The target is methionine--tRNA ligase from a Candidatus Bathyarchaeota archaeon, possibly a single domain of it.

Target sequence: MRKGKSKIQKRRSQNKNPEAWNTFPSKRGNIQNKNRIEGENVAEISFKEFQKLDMRVGKVLEAEHIPGSRNLIRMIVDFGTEKRQAVAGLLQWYKPEELVGKKYAFLLNLERRKFMGVESQCMILAAEDNEGNVVALQPEKDIAVGSKIH

Starting antibody Fv, with heavy (HC) and light (LC) chains each numbered sequentially: VH: QVQLVQSGAEVKKPGASVKVSCRASGYTITKFSISWVRQAPGQGLEWMGWINPFSDLTDYSQKLQGRVTMTTDTSTNTVYMELRTLQSDDTAVYYCARDGRPLSPLSVLAAMAVWGQGTTVTVSS VL: DVVMTQSPLSLPVTLGQPASISCRSSQSLLDIYDNISLNWFQQGPGQSPRRLIYKVSNRDSGVPDRFSGSGSGTDFTLKISRVEAEDVGVYYCMQDVQSPDTFGGGTKVEIK

This is the structural model for those sequences.
């Protein structure tokens, strides 16, 4: 019999940090019962962890509905030193043309993915309330394209 | 309270059309898409299509393309589904359901959380 | 189209015993936000469908904790830890990550 499943030897299957990828070490507490539906306590992160996010102000140069999709808008976004493509499920609240020419907050360093053949290279940040309102986030005052957000 | 209230049961002859209404209360209809789902007697759920009341974008199941039209009346907070050229196998209960995609893992606005009460449409000669 | 395959089609269970319903998708259900858009619905006799579980494992408000959802990749499961008389009905899985929305064929749960 095997082996490798090493469930036995893996009673302590450590190789990786099961608690680290699944729970916080400090809480025995109930990762499984920390219901997302209840949406309560979110673990704190360090400033160093927050600093890993590459967030910048970007200006939308182009926007269009992705054909065949229910809600996806493709955008080309100018960050000054580079341009990136974004894909966002905003069609329920935004017509593509109203995004063009405006500056929004973006996260740039998410893992890239393709949606309906379109690669998403950054993500527009938006707020959602409990009533179904969704708004994309803009700088309150004018600021240079590519300005870092922190 | 978010609710979807549908129009009453209808009896139709083959070749006729039916138009079912779905009136929303507790929210503004343009903030979410509406899907229509039907269920023939003793059968499973069949998605018919959806409408985005904000953009008027629609998408219909291929089986029904050409026979179905979905529209919005924002002044009455209502969407409509019209099915034309009815045949006996269109006999079903027709449901509207509020549809939408969450923007994040924490959003509770996932699809089809709110359903109408259903509208029975009977097609018989 | 994404095909959703449920099993079993009929599930007679003894009151108080567990029940398990399987759903398999023909392709990934990940959306652009890394949500897995797999939902479970319950339909009692003569009633509208009622959402039980969204995004694989999140119970809707008012759904008893004896219901749980799990799964990854293309394989998903709905479990009822102790079946009660009120649980009879037809259960459907559904994906809404790609148009058209597609439902599994349903699993009829009955008390035997």
């Amino acid at each position: 019999m095997r082996k490798g499943k090493s469930k036995i030897q893996k009673r302590r299957s450590q190789n990786k940090n099961p608690e680290a990828w699944n729970t916080f070490p400090s809480k025995r507490g109930n990762i499984q019962n920390k219901n997302r539906i209840e949406g309560e306590n979110v673990a704190e992160i360090s400033f160093k962890e927050f600093q890993k996010l590459d967030m910048r102000v970007g200006k939308v140069l182009e926007a269009e509905h992705i054909p065949g999709s229910r809600n996806l808008i493709r955008m080309i976004v100018d960050f000054g030193t580079e341009k990136r493509q974004a894909v966002a499920g905003l069609l329920q609240w935004y017509k593509p043309e109203e995004l063009v020419g405006k500056k929004y907050a973006f996260l740039l360093n998410l893992e890239r993915r393709k949606f309906m053949g379109v690669e998403s290279q950054c993500m527009i940040l938006a707020a959602e309330d409990n009533e179904g309102n969704v708004v994309a986030l803009q700088p309150e005052k004018d600021i240079a394209v590519g300005s870092k957000i922190h | 309270q978010v609710q979807l209230v549908q129009s009453g049961a209808e009896v139709k002859k083959p070749g006729a059309s039916v138009k079912v209404s779905c009136r929303a209360s507790g929210y503004t209809i343009t903030k979410f898409s509406i899907s229509w789902v039907r269920q023939a007697p003793g059968q499973g759920l069949e998605w018919m299509g959806w409408i985005n009341p904000f953009s008027d974008l629609t998408d219909y199941s291929q089986k029904l393309q050409g026979r179905v039209t979905m529209t919005t009346d924002t002044s009455t907070n209502t969407v409509y589904m019209e099915l034309r050229t009815l045949q006996s196998d269109d006999t079903a209960v027709y449901y509207c359901a509020r549809d939408g995609r969450p923007l994040s893992p924490l959003s509770v606005l996932a699809a089809m959380a709110v359903w109408g009460q259903g509208t029975t449409v009977t097609v018989s000669s | 189209d994404v095909v959703m395959t449920q099993s079993p089609l009929s599930l007679p269970v003894t009151l108080g015993q567990p029940a398990s319903i399987s759903c398999r998708s023909s392709q990934s259900l990940l959306d652009i936000y890394d949500n897995i858009s797999l939902n479970w619905f319950q339909q009692g006799p003569g009633q509208s469908p009622r959402r039980l579980i969204y995004k694989v494992s999140n119970r809707d408000s008012g759904v008893p904790d004896r219901f749980s959802g799990s799964g990854s990749g293309t394989d998903f499961t709905l479990k009822i830890s102790r079946v009660e008389a009120e649980d009879v009905g037809v259960y459907y899985c559904m994906q809404d990550v790609q148009s058209p929305d597609t439902f599994g064929g349903g699993t009829k749960v009955e008390i035997k």

Every structure and binding outcome here was computed, and nothing was measured.

## Mutant 1

The first mutant was LC I32M/N58K. LC I32, in CDR-L1, sat against the target's L72, V87 and F115, while LC N58 had no lasting contact. Predicted affinity was essentially unchanged, and the starting design remained the current lead.

The methionine kept L72 and F115 but not V87, and LC Y33 lost its hydrogen bond to the target's G89 backbone. This hydrophobic patch seemed to tolerate another sizeable aliphatic side chain.

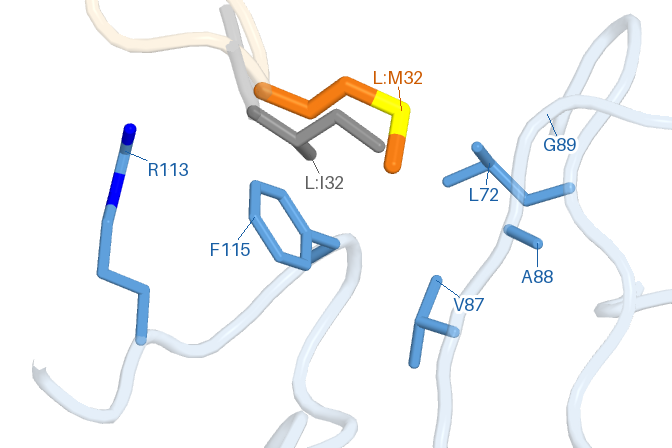
LC I32M near target L72, V87 and F115, with the old side chain gray, the new one orange and target residues blue. Here and below, any dashes link polar atoms that lie close in one sampled model; the discussion ignores those that don't recur across predictions.

## Mutant 2

Next came HC F54L/L103F with LC Y33R. HC F54, in CDR-H2, lay along target Q92 through K95, HC L103 grazed G89 and E128, and LC Y33 hydrogen-bonded to the G89 backbone. The combination was predicted to impair binding severely and was dropped.

No reliable complex emerged. Removing the aromatic rings at HC 54 and LC 33 may have been costly, but the replacements could not be separated.

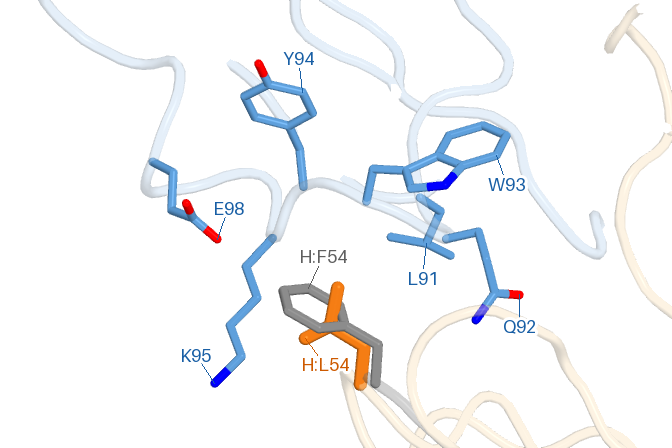
HC F54L beside target Q92, W93, Y94 and K95.

## Mutant 3

HC R101N/L103K/L106F altered CDR-H3. HC R101 had brushed target N71 and W93, HC L103 had brushed G89 and E128, and HC L106 had no regular partner. Predicted affinity was higher, making this the current lead.

In the shifted pose, HC N101 and K103 made no stable contact, and HC F106 only skimmed target A126 and E128. Contacts this sparse did not explain the gain.

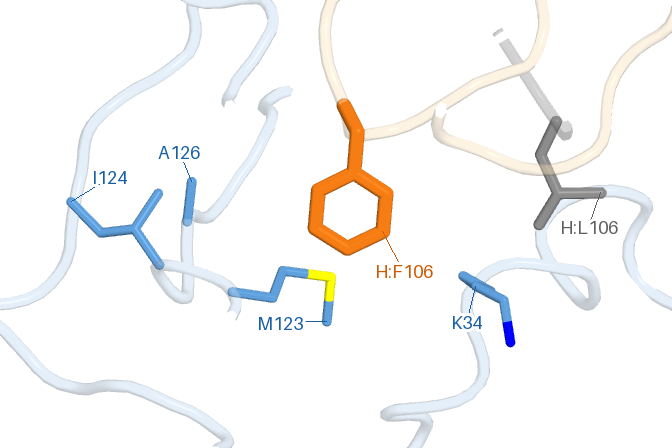
HC L106F near target M123, I124 and A126.

## Mutant 4

HC S55L/S107N was paired with LC I32V. HC S55 lay at the edge of target L91 and K95, HC S107 was free, and LC I32 now covered L72, V87, A88 and F115. The mutant was set aside with much lower predicted affinity.

LC V32 held only F115, and HC N107 grazed N71. HC L55 packed against L91, K95 and P96, but HC T30, S33 and F54 lost interactions with Q92. The leucine may have displaced its neighbors, while the valine was probably too short for its patch.

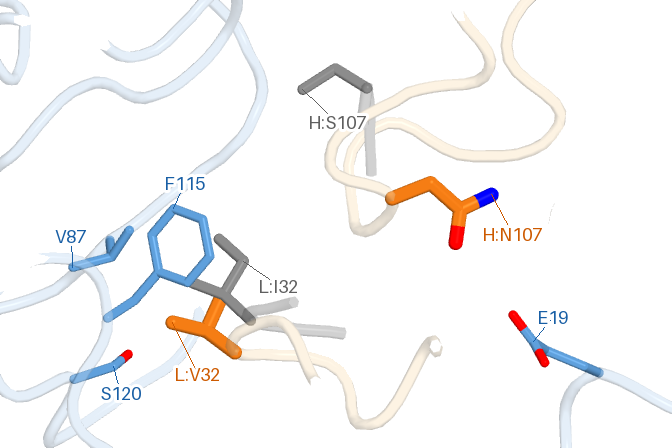
LC I32V and HC S107N, with target V87, F115 and S120.

## Mutant 5

HC S55A/V108A changed a serine lightly touching target L91 and K95 and a valine lightly touching N71. The pair was predicted to improve binding and was carried forward.

The antibody adopted a different pose, with HC A55 against L91 and HC A108 out of contact. Considering the earlier leucine, a small nonpolar group may suit HC 55 best, although the second replacement and the new pose clouded that inference.

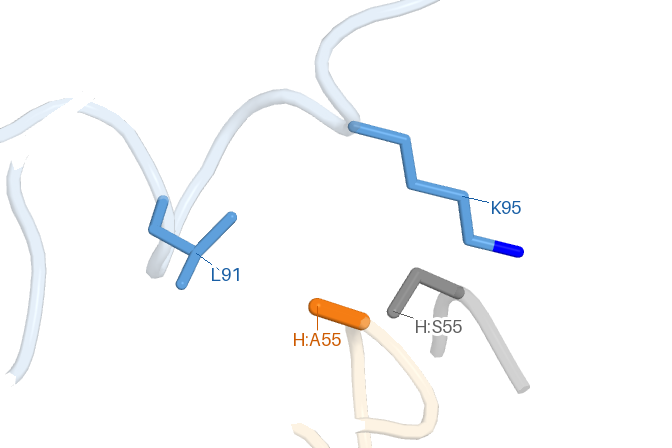
HC S55A beside target L91 and K95.

## Mutant 6

The replacements were HC T30I and LC I32Y. In the current lead, HC T30 just reached target Q92, and LC I32 rested on V87, R113, K114 and F115. Predicted affinity came out lower, so neither was kept.

HC I30 lost touch with the target. LC Y32 gave up K114 but hydrogen-bonded to S120. A rigid ring may fit here less well than isoleucine or methionine, or the cost may have come from HC 30.

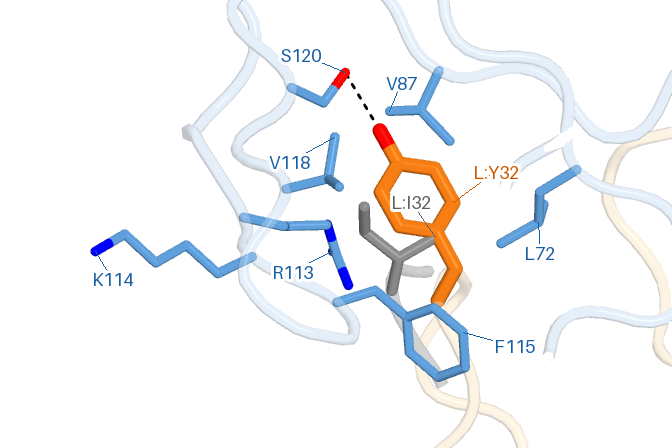
LC I32Y among target V87, R113, F115 and S120.

## Mutant 7

In HC L57K/P105V, the original leucine lay on target H65 and L91. The proline contacted G89, L90 and V134, with a main-chain hydrogen bond to G89. Predicted affinity held about level, and the current lead stood.

HC K57 retained H65, and the HC V105 backbone bonded to E128 instead. LC Y33 moved its hydrogen bond from the V87 backbone to that of G89. The losses and gains apparently balanced.

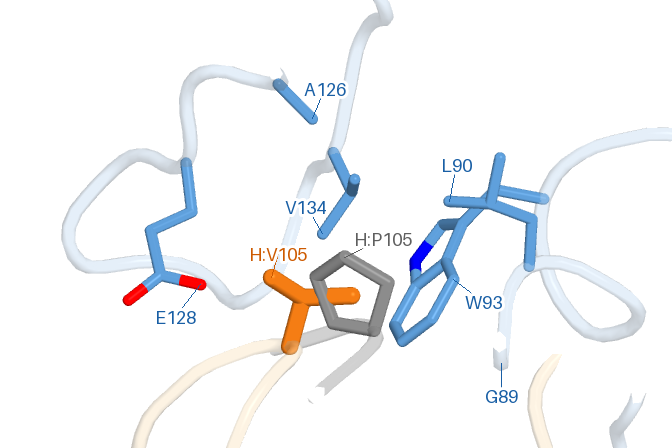
HC P105V near target G89, L90, E128 and V134.

## Mutant 8

This mutant combined HC W50D with LC D34Q/S99A. HC W50 lay against target R70, LC D34 formed a salt bridge with R113, and LC S99 met G68 through packing and a main-chain hydrogen bond. Predicted affinity was far lower, and the set was discarded.

HC D50 made a salt bridge with R70, but LC Q34 hardly reached R113 and LC A99 left G68. R70 already had acidic partners, so another carboxylate was perhaps a poor trade for the broad face of a tryptophan.

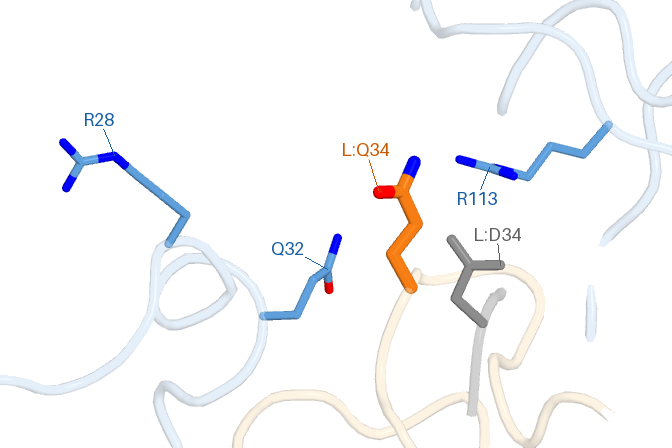
LC D34Q with target R28, Q32 and R113.

## Mutant 9

HC F54L and LC D34Q reappeared together, replacing the ring along target Q92 through K95 and the charge paired with R113. They were predicted to impair binding and were not retained.

HC L54 kept W93, Y94 and K95 but lost Q92, and the neutral glutamine again could not sustain the salt bridge. Reduced coverage and lost charge pairing were both plausible causes.

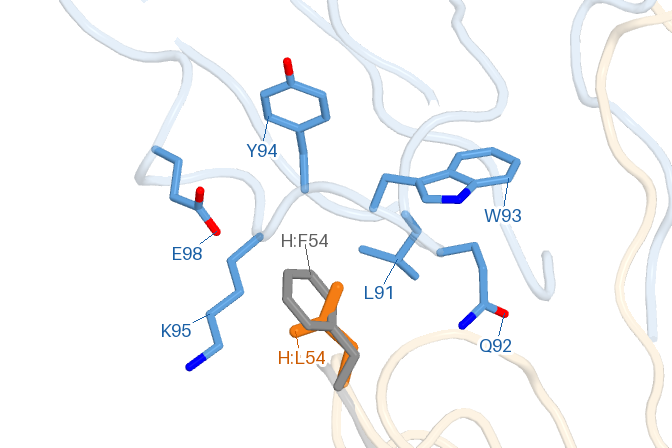
HC F54L alongside the target's L91 to K95 segment.

## Mutant 10

HC S104G/F106A came with LC V97I. HC S104 skirted target W93, E128 and V134, HC F106 by now rested on M123 and I124, and LC V97 touched F115. With higher predicted affinity, this mutant became the current lead.

HC A106 settled against W93 and hydrogen-bonded to E128 through its backbone. HC G104 grazed E128 and G132, while LC I97 had no persistent contact. HC D99 added packing on R70, and LC Y33 engaged G89 as HC P105 left it. Smaller side chains may have let CDR-H3 reseat.

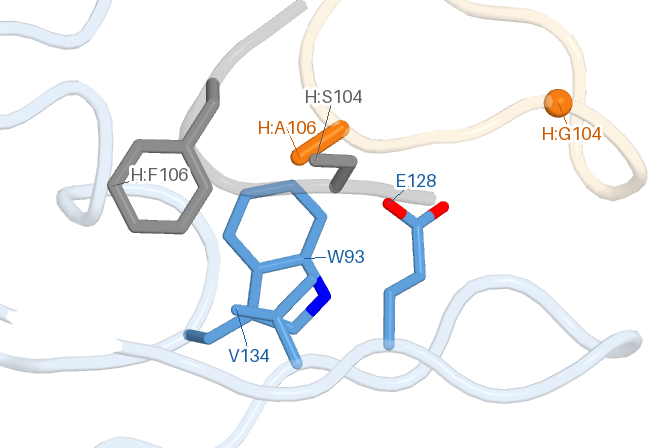
HC F106A and HC S104G near target W93, E128 and V134.

## Mutant 11

HC S35E/L57F/D59N replaced a serine hydrogen-bonded to target R70, the leucine on H65 and L91, and an aspartate glancing off G68. Predicted affinity was lower, leaving the current lead in place.

HC F57 and N59 kept their predecessors' partners. HC E35 gained a salt bridge with R70, but HC D99 stopped packing there, suggesting that the added acid crowded an already occupied site.

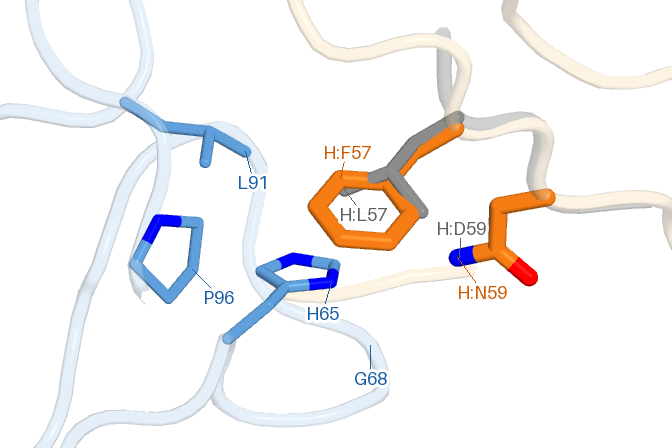
HC L57F and HC D59N with target H65, G68 and L91.

## Mutant 12

HC F54Y/D99T was joined by LC D96Y. HC F54 spanned target L91 through K95, HC D99 packed and ion-paired with R70, and LC D96 was at the fringe of R70. The changes were predicted to impair binding and went no further.

HC Y54 hydrogen-bonded to E98 and the W93 backbone but surrendered L91 and Q92. HC T99 and LC Y96 only brushed R70. Losing that salt bridge likely contributed, so the tyrosine at HC 54 could not be judged alone.

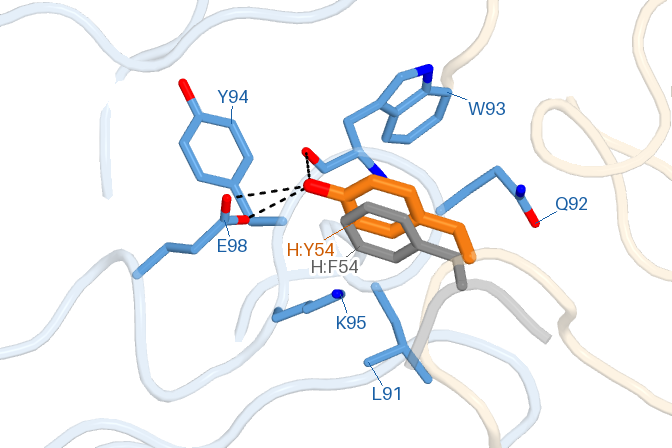
HC F54Y near target W93, Y94, K95 and E98.

## Mutant 13

The replacements were HC G104N, at a glycine just touching target E128 and G132, and LC I97S, at a residue without a regular partner. This pair had lower predicted affinity and was dropped.

The pose changed, with the HC N104 backbone bonding to E128 and LC S97 still unengaged. The contacts offered little explanation, though glycine's conformational freedom may have mattered.

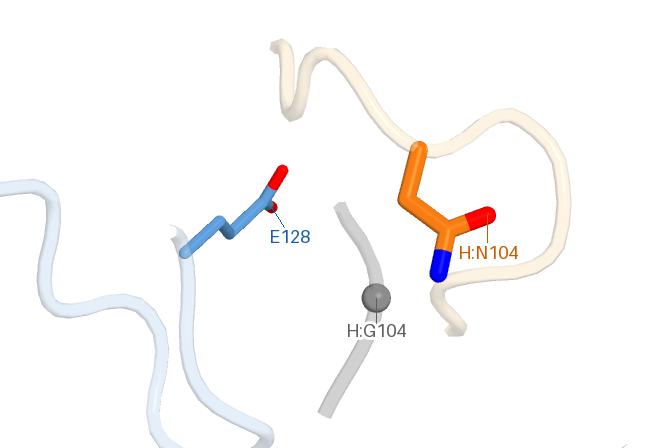
HC G104N beside target E128.

## Mutant 14

HC A106Y and LC Q98Y replaced the alanine engaging target W93 and E128 and a glutamine resting on M116. Predicted affinity was lower than for the current lead, which was retained.

HC Y106 moved to M123 and bonded to the I124 and A126 backbones, while LC Y98 turned to F115. LC Y33 lost its packing on G89, and LC S99 its bond to G68. Like the earlier phenylalanine, the ring seemed to favor another CDR-H3 arrangement, with HC P105 back on G89.

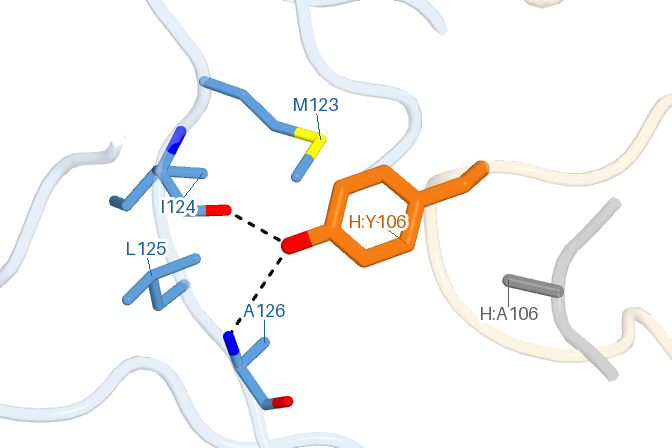
HC A106Y near target M123, I124 and A126.

## Mutant 15

HC W50N/N52E/L109K changed the tryptophan on target R70, an asparagine bordering L91 and Q92, and a leucine bordering N71. Predicted affinity was drastically lower, and the mutant was rejected.

There was no trustworthy pose to inspect. Both mutants lacking HC W50 fared very poorly, pointing to its importance, though each carried other changes.

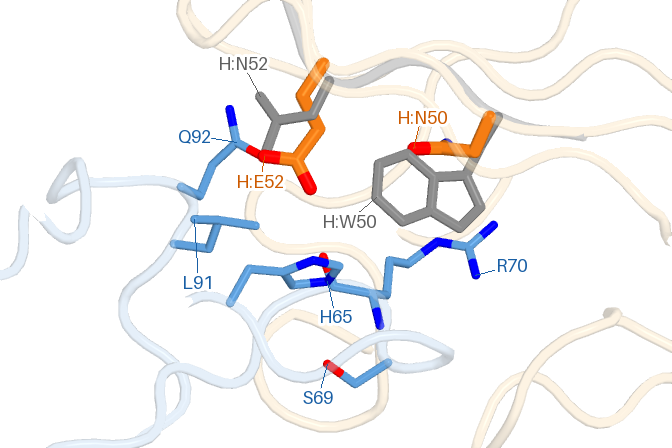
HC N52E and HC W50N with target R70, L91 and Q92.

## What the predictions favored

The best design was mutant 10, carrying HC S55A/R101N/L103K/S104G/L106A/V108A and LC V97I. Its interface was modelled confidently, and its predicted affinity was much higher than at the start.

Final sequence: VH: QVQLVQSGAEVKKPGASVKVSCRASGYTITKFSISWVRQAPGQGLEWMGWINPFADLTDYSQKLQGRVTMTTDTSTNTVYMELRTLQSDDTAVYYCARDGNPKGPASALAAMAVWGQGTTVTVSS VL: DVVMTQSPLSLPVTLGQPASISCRSSQSLLDIYDNISLNWFQQGPGQSPRRLIYKVSNRDSGVPDRFSGSGSGTDFTLKISRVEAEDVGVYYCMQDIQSPDTFGGGTKVEIK

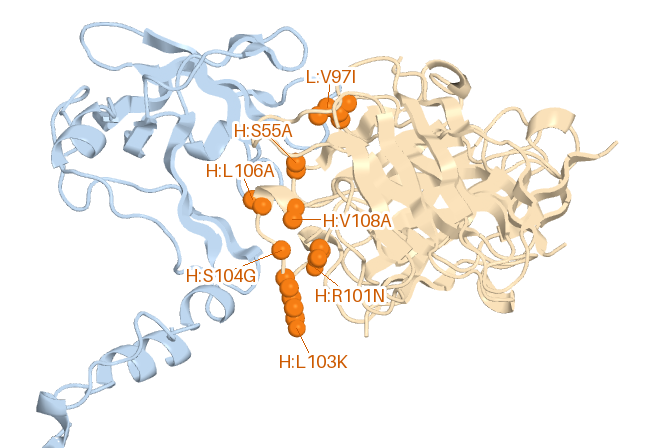
The final complex, with the target pale blue, the antibody pale orange and side chains differing from the start as orange spheres.

Since replacements always came in groups, the preferences at single positions remained inferences. Around target R70, the predictions favored the aromatic face of HC W50, acids at HC D99 and LC D101, and a small polar HC S35. Target R113 was best served by an acid at LC D34.

The target's L91 to K95 stretch suited a phenylalanine at HC 54 and a small nonpolar HC A55, with the HC T30 and K31 backbones bonding to Q92. The L72, V87 and F115 patch called for isoleucine at LC 32, or possibly methionine, with LC Y33 bonding to the G89 backbone nearby. Near W93 and E128, small residues at HC 104 and 106 did best.

The predictions argued against crowding R70 with more acids, removing the existing salt bridges or the rings at HC 50 and 54, shortening LC 32, and adding bulk at HC 55 or the CDR-H3 tip. New hydrogen bonds and salt bridges repeatedly failed to raise predicted affinity when established contacts were lost alongside them.